A binder to this site has a mixed chemical problem to solve. Within a small, mostly helical patch it meets acidic side chains, exposed aromatic rings, polar groups and an arginine, so it must combine nonpolar packing with suitably placed charges and hydrogen bonds. The target is a ribbon-helix-helix domain-containing protein from Microbulbifer, and the binder is a nanobody. All structures here are modelled, so every binding effect is a prediction rather than a measurement.

Target sequence: MASVIIDGKNADSTRVSISLDEFLWKLVSADFESEADARSWVRQYISTLHTTKGLTAIVRDHCLHRIVKPSLIRRVQGLEAQMDIEEA

Starting nanobody: QVQLVETGGGLVQPGGSLKLSCAASGSILRIYNVGWYRQAPGKQRELVATMLDNGITYSEDSVKGRFTISRDNAKNTVYLQMNSLKPEDTAVYYCNALIRRGRMRFYWGQGTQVTVSS

Residues are numbered sequentially along each chain, not by an antibody scheme. Mutations are always in the binder, and each variant is compared with the working design, the best so far.

## Variant 1: position 105

How does Arg105Asn, in CDR3, alter recognition of the target?

Prediction: Recognition worsens. Asparagine still rests against target Glu33 but cannot keep arginine's salt bridge to target Asp37, and some CDR2 packing also disappears. Positive charge probably suits this acidic spot.

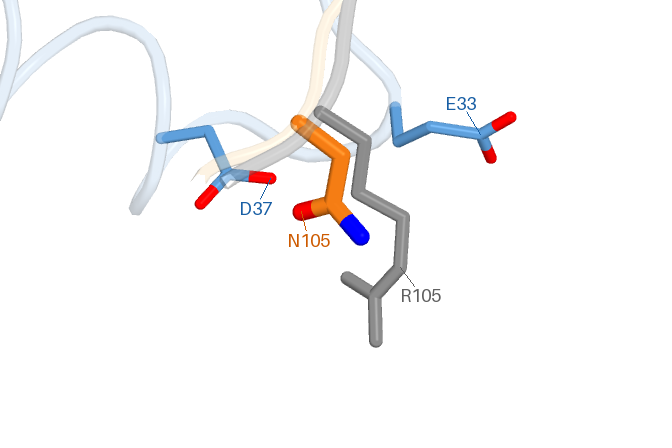
Arg105Asn beside target Glu33 and Asp37, with the old side chain gray, the new one orange and target residues blue. Each close-up shows one of several predicted models, with close polar atoms joined by dashes; the discussion ignores those that don't recur across predictions.

## Variant 2: positions 103 and 104

How do Arg103Phe and Met104Arg, in CDR3, change affinity?

Prediction: They probably lower it sharply, and no reliable binding arrangement emerges. The original pair lies along target Asp31, Phe32 and Glu33, with Met104 also touching target Arg66. A new arginine there might be repelled, though neither mutation is tested alone.

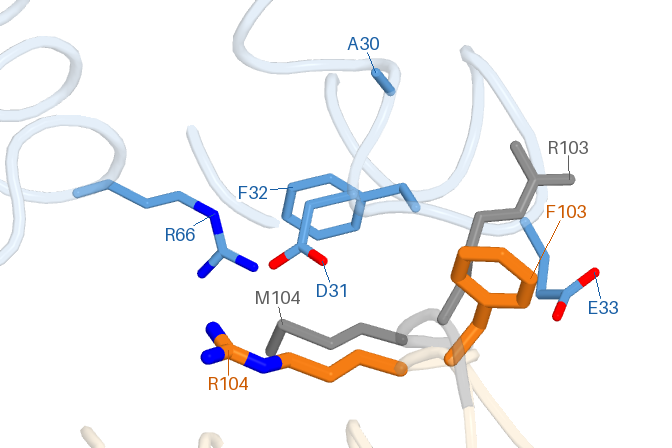
Arg103Phe and Met104Arg overlaid on the working design's pose, near target Asp31, Phe32, Glu33 and Arg66.

## Variant 3: positions 58 and 98

Are Tyr58Leu in CDR2 and Leu98Met in CDR3 deleterious to binding?

Prediction: Yes, severely, leaving the binder's placement uncertain. Tyr58 normally covers target Ala11, Ser47 and Thr48, while Leu98 meets target Phe32 and Trp41. Either replacement could spoil the fit.

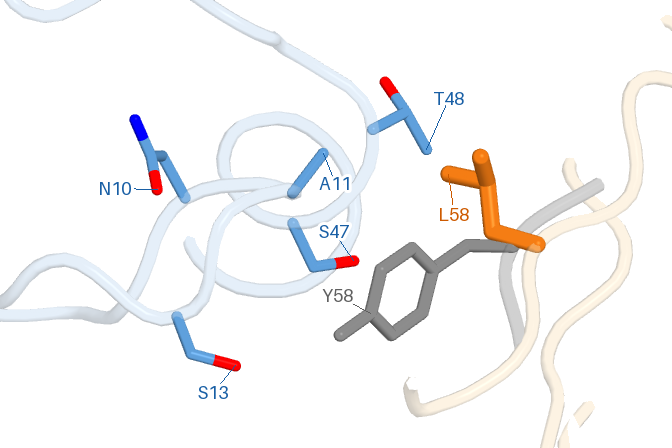
Tyr58Leu overlaid on the working design's pose, near target Ala11, Ser47 and Thr48.

## Variant 4: positions 50 and 52

Do Thr50Ile and Leu52Ile, in CDR2, make the binder stick better?

Prediction: No, binding is much worse, with no dependable docking. Thr50 only grazes target Gln44 and Ser47, whereas Leu52 sits against target Gln44 and Thr48. Added bulk at 50 or branching nearer the backbone at 52 may crowd this helix.

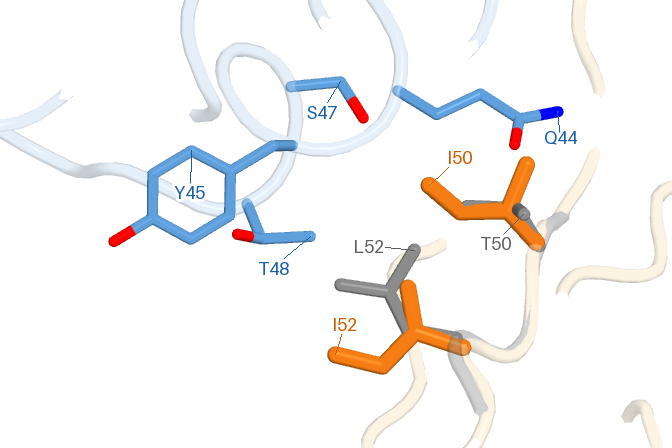
Thr50Ile and Leu52Ile overlaid on the working design's pose, near target Gln44, Ser47 and Thr48.

## Variant 5: positions 58 and 106

Do Tyr58His and Phe106Lys weaken the interaction?

Prediction: Yes, greatly, and the modelled complex is unreliable. CDR3's Phe106 normally lies across target Asp37, Ser40, Trp41 and Gln44. Lysine puts a charge in place of that flat ring, although the smaller histidine at 58 may also contribute.

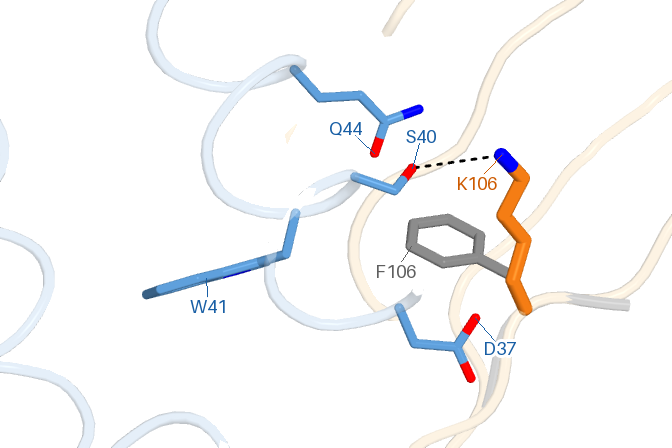
Phe106Lys beside target Asp37, Ser40, Trp41 and Gln44.

## Variant 6: position 98

How does Leu98Trp alter recognition?

Prediction: Recognition worsens drastically, and no convincing pose is found. Tryptophan is probably too large for the space leucine fills against target Phe32 and Trp41.

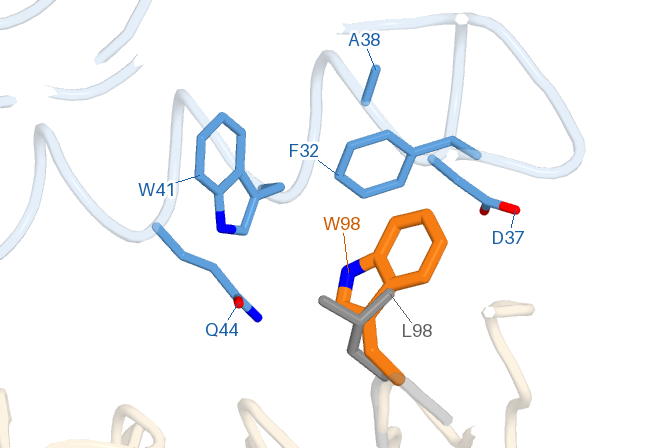
Leu98Trp overlaid on the working design's pose, near target Phe32 and Trp41.

## Variant 7: position 106

How does Phe106Ala change affinity?

Prediction: It probably lowers it. Alanine's backbone hydrogen-bonds to target Asp37, but the ring's packing is gone, as is the bond from binder framework Tyr37 to target Gln44. New contacts from binder Tyr58 and Arg105 apparently cannot compensate.

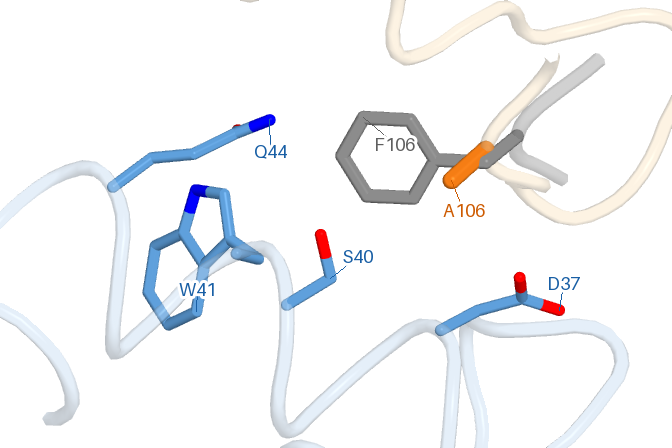
Phe106Ala beside target Asp37, Ser40, Trp41 and Gln44.

## Variant 8: positions 54 and 58

Are Asn54Val and Tyr58Arg, in CDR2, deleterious to binding?

Prediction: No, they are advantageous. Asn54 has no lasting contact, whereas valine reaches target His62. Arg58 keeps the packing on target Thr48 and donates hydrogen bonds to the backbone of target Ala11 and Ser47. Either gain could outweigh the lost bond from binder Tyr37 to target Gln44. Both mutations enter the working design.

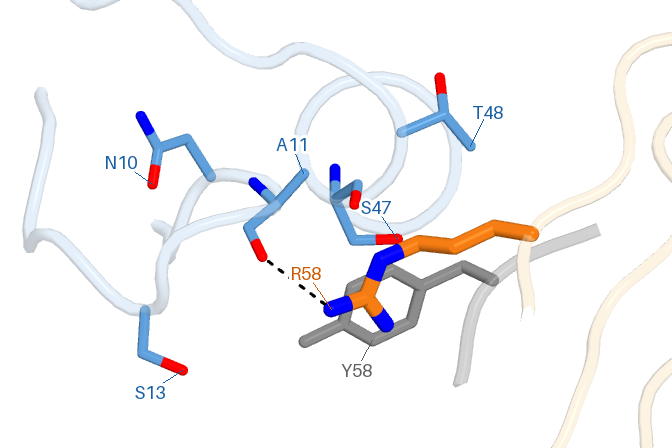
Tyr58Arg beside target Ala11, Ser47 and Thr48.

## Variant 9: positions 103 and 105

Do Arg103Trp and Arg105Tyr make the binder stick better?

Prediction: No, binding is far worse, and the binder has no clear placement. Bulky neutral rings replace positive side chains beside target Asp31, Glu33 and Asp37. Lost charge, crowding or both may be responsible.

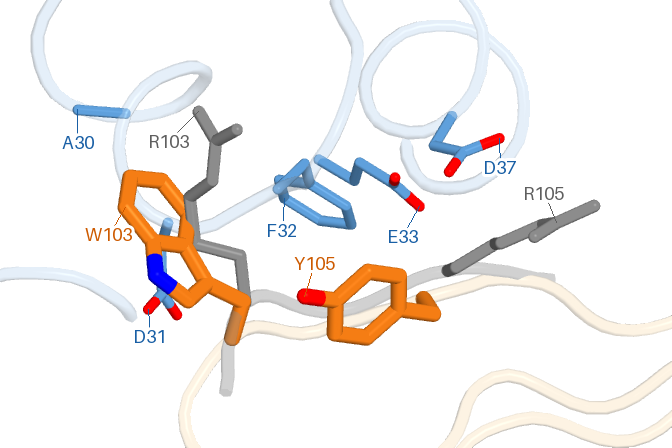
Arg103Trp and Arg105Tyr beside target Asp31, Phe32, Glu33 and Asp37.

## Variant 10: positions 52 and 103

Do Leu52Met and Arg103Lys weaken the interaction?

Prediction: Yes, they weaken it. Methionine retains leucine's contacts with target Gln44, Tyr45 and Thr48. Lysine still lies along target Asp31 to Glu33 but loses arginine's hydrogen bond to the Phe32 backbone. The pair does not reveal which change matters.

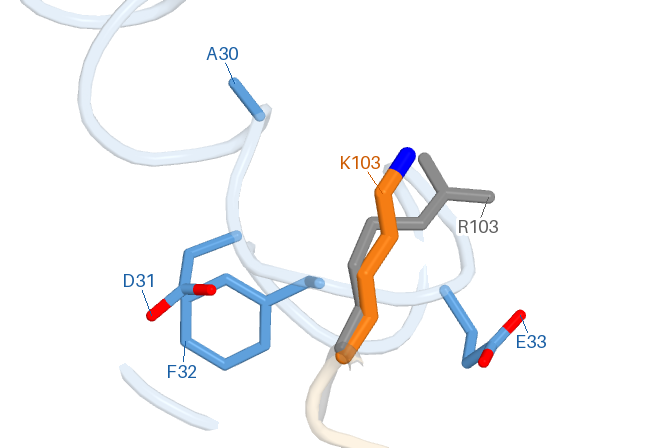
Arg103Lys beside target Asp31, Phe32 and Glu33.

## Variant 11: positions 56 and 100

How do Ile56Tyr in CDR2 and Arg100Lys in CDR3 alter recognition?

Prediction: Recognition worsens greatly. Tyrosine gains a hydrogen bond to the backbone of target Thr48 but gives up packing on target Tyr45. Lys100 keeps the salt bridge to target Asp31 and remains near the like charge of target Arg66. Binder Arg103 loses its bond to the target backbone. These modest shifts do not readily explain the large decline.

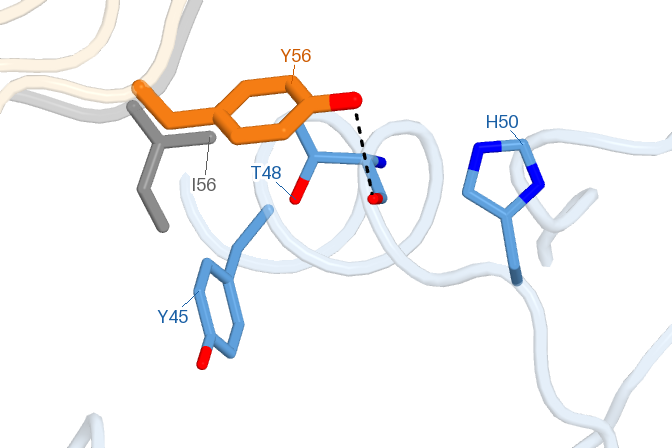
Ile56Tyr beside target Tyr45, Thr48 and His50.

## Variant 12: position 33

How does Asn33Asp, in CDR1, change affinity?

Prediction: It probably raises it. Asparagine hydrogen-bonds to target Gln44, whereas aspartate bonds to target Trp41. A carboxylate is a good acceptor for tryptophan's ring NH, which may explain the gain. Asp33 joins the working design.

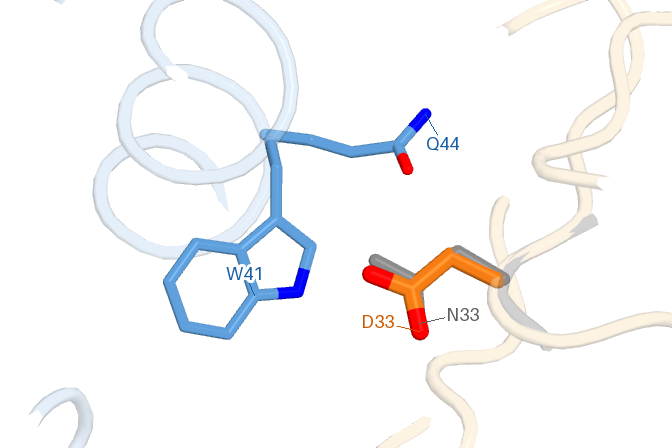
Asn33Asp beside target Trp41 and Gln44.

## Variant 13: position 104

Is Met104Ile deleterious to binding?

Prediction: Yes, it is deleterious. The backbone-to-backbone hydrogen bonds with target Asp31 and Glu33 survive, as does packing on target Phe32. Isoleucine no longer packs against target Asp31 or Arg66, suggesting that methionine's longer reach matters.

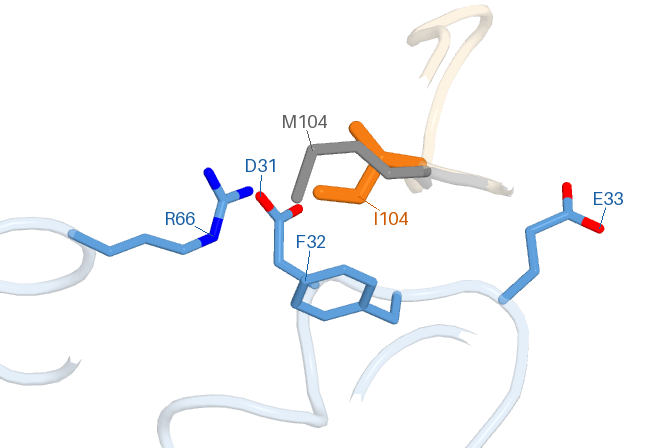
Met104Ile beside target Asp31, Phe32, Glu33 and Arg66.

## Variant 14: position 102

Does Gly102Lys, in CDR3, make the binder stick better?

Prediction: No, binding stays roughly where it was. Glycine just brushes target Asp31, and lysine finds no steady partner, so its charge seems to add little. Gly102 stays.

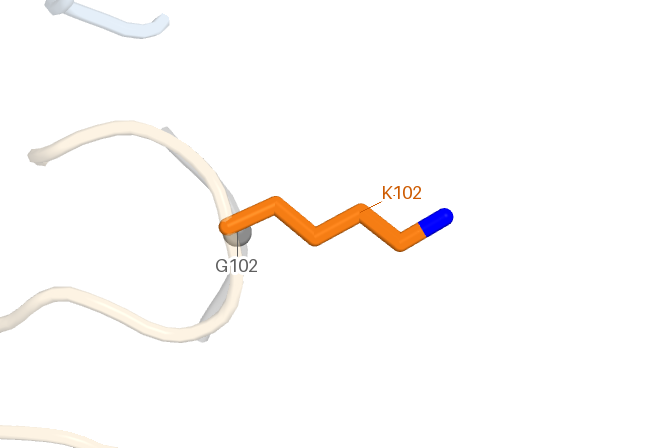
Gly102Lys, with no target residue close enough to be drawn.

## Variant 15: position 103

Does Arg103Leu weaken the interaction?

Prediction: No, it is essentially unaffected. Leucine preserves the packing on target Asp31, Phe32 and Glu33 without arginine's charge or its bond to the target backbone. Both therefore seem dispensable here, and losing that bond is unlikely to explain variants 10 and 11 by itself. The working design keeps Arg103.

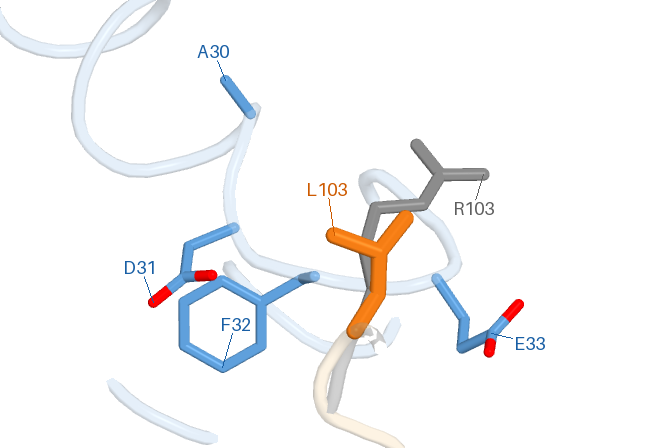
Arg103Leu beside target Asp31, Phe32 and Glu33.

## Variant 16: position 98

How does Leu98Thr alter recognition?

Prediction: Recognition worsens markedly. The smaller, more polar threonine touches target Trp41 but loses Phe32. Binder Arg58 also loses its hydrogen bonds to the target backbone, suggesting that poor filling here unsettles the wider interface.

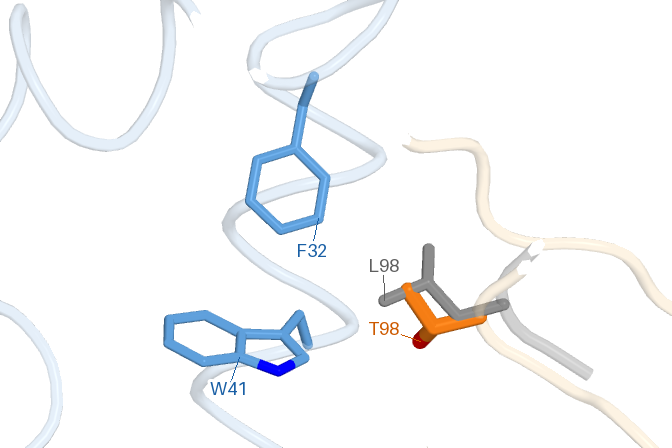
Leu98Thr beside target Phe32 and Trp41.

## Variant 17: position 106

How does Phe106Leu change affinity?

Prediction: It probably lowers it substantially. The backbone hydrogen bond to target Asp37 remains, but packing on target Asp37, Ser40 and Trp41 vanishes. Despite a new bond from the backbone of binder Val34 to target Gln44, leucine seems a poor substitute for a flat ring.

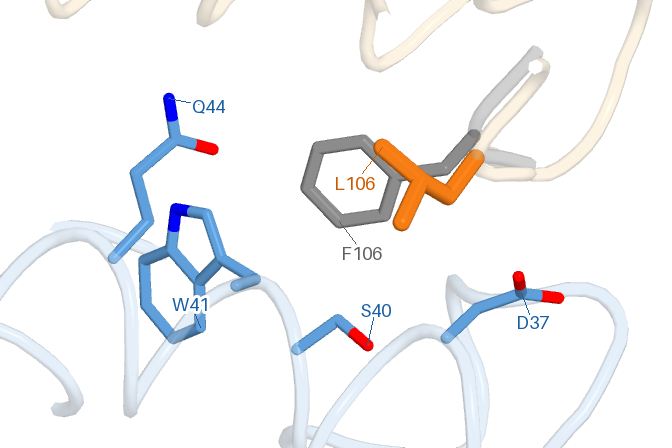
Phe106Leu beside target Asp37, Ser40, Trp41 and Gln44.

## Variant 18: positions 56 and 98

Are Ile56Val and Leu98Ile deleterious to binding?

Prediction: Yes, strongly. Ile98 still touches target Phe32 and Trp41, but the shorter Val56 loses target Thr48. Binder Leu52, Val54 and Arg58 also shed contacts, while binder Leu47 and Thr50 gain some. Either mutation could drive this apparent rearrangement.

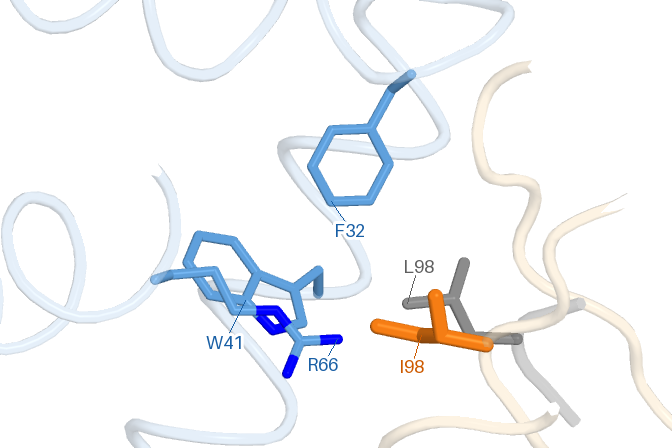
Leu98Ile beside target Phe32, Trp41 and Arg66.

## The resulting design

The best design is variant 12, carrying Asn33Asp, Asn54Val and Tyr58Arg. It is predicted to bind far better than the starting nanobody, with moderate confidence in the modelled interface.

Final nanobody: QVQLVETGGGLVQPGGSLKLSCAASGSILRIYDVGWYRQAPGKQRELVATMLDVGITRSEDSVKGRFTISRDNAKNTVYLQMNSLKPEDTAVYYCNALIRRGRMRFYWGQGTQVTVSS

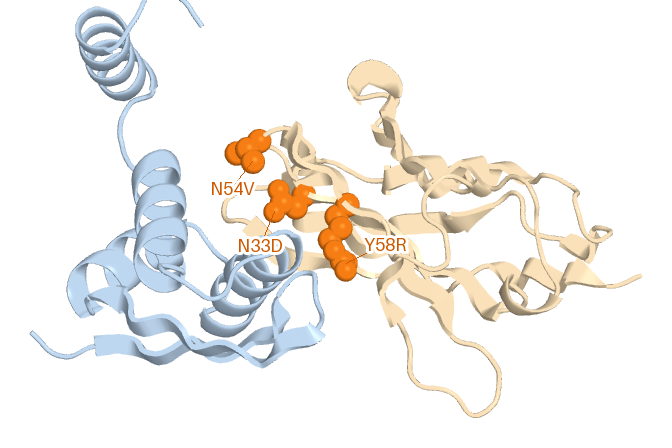
The final complex, with the target pale blue, the binder pale orange and side chains that differ from the start as orange spheres.

## What this target wants

Around target Phe32 and Trp41, the predictions favor closely fitted nonpolar side chains on the binder: leucine at 98, a long methionine at 104 and phenylalanine's ring at 106. They also favor aspartate at 33 to accept a hydrogen bond from target Trp41.

Along the acidic stretch, the favored design keeps Arg100 near target Asp31 and Arg105 near target Glu33 and Asp37. Position 103 accepts leucine as well as arginine, and extra charge at 102 brings no predicted benefit.

In CDR2, the predictions favor Val54 against target His62 together with Arg58 bonding to the target backbone. Leu52 and Ile56 remain against target Thr48, though neither is varied alone.

The models argue against tryptophan or threonine at 98, isoleucine at 104, asparagine at 105 and removing the ring at 106. Even substitutions that look conservative can be costly in these predictions, so side-chain shape deserves as much attention as chemical class.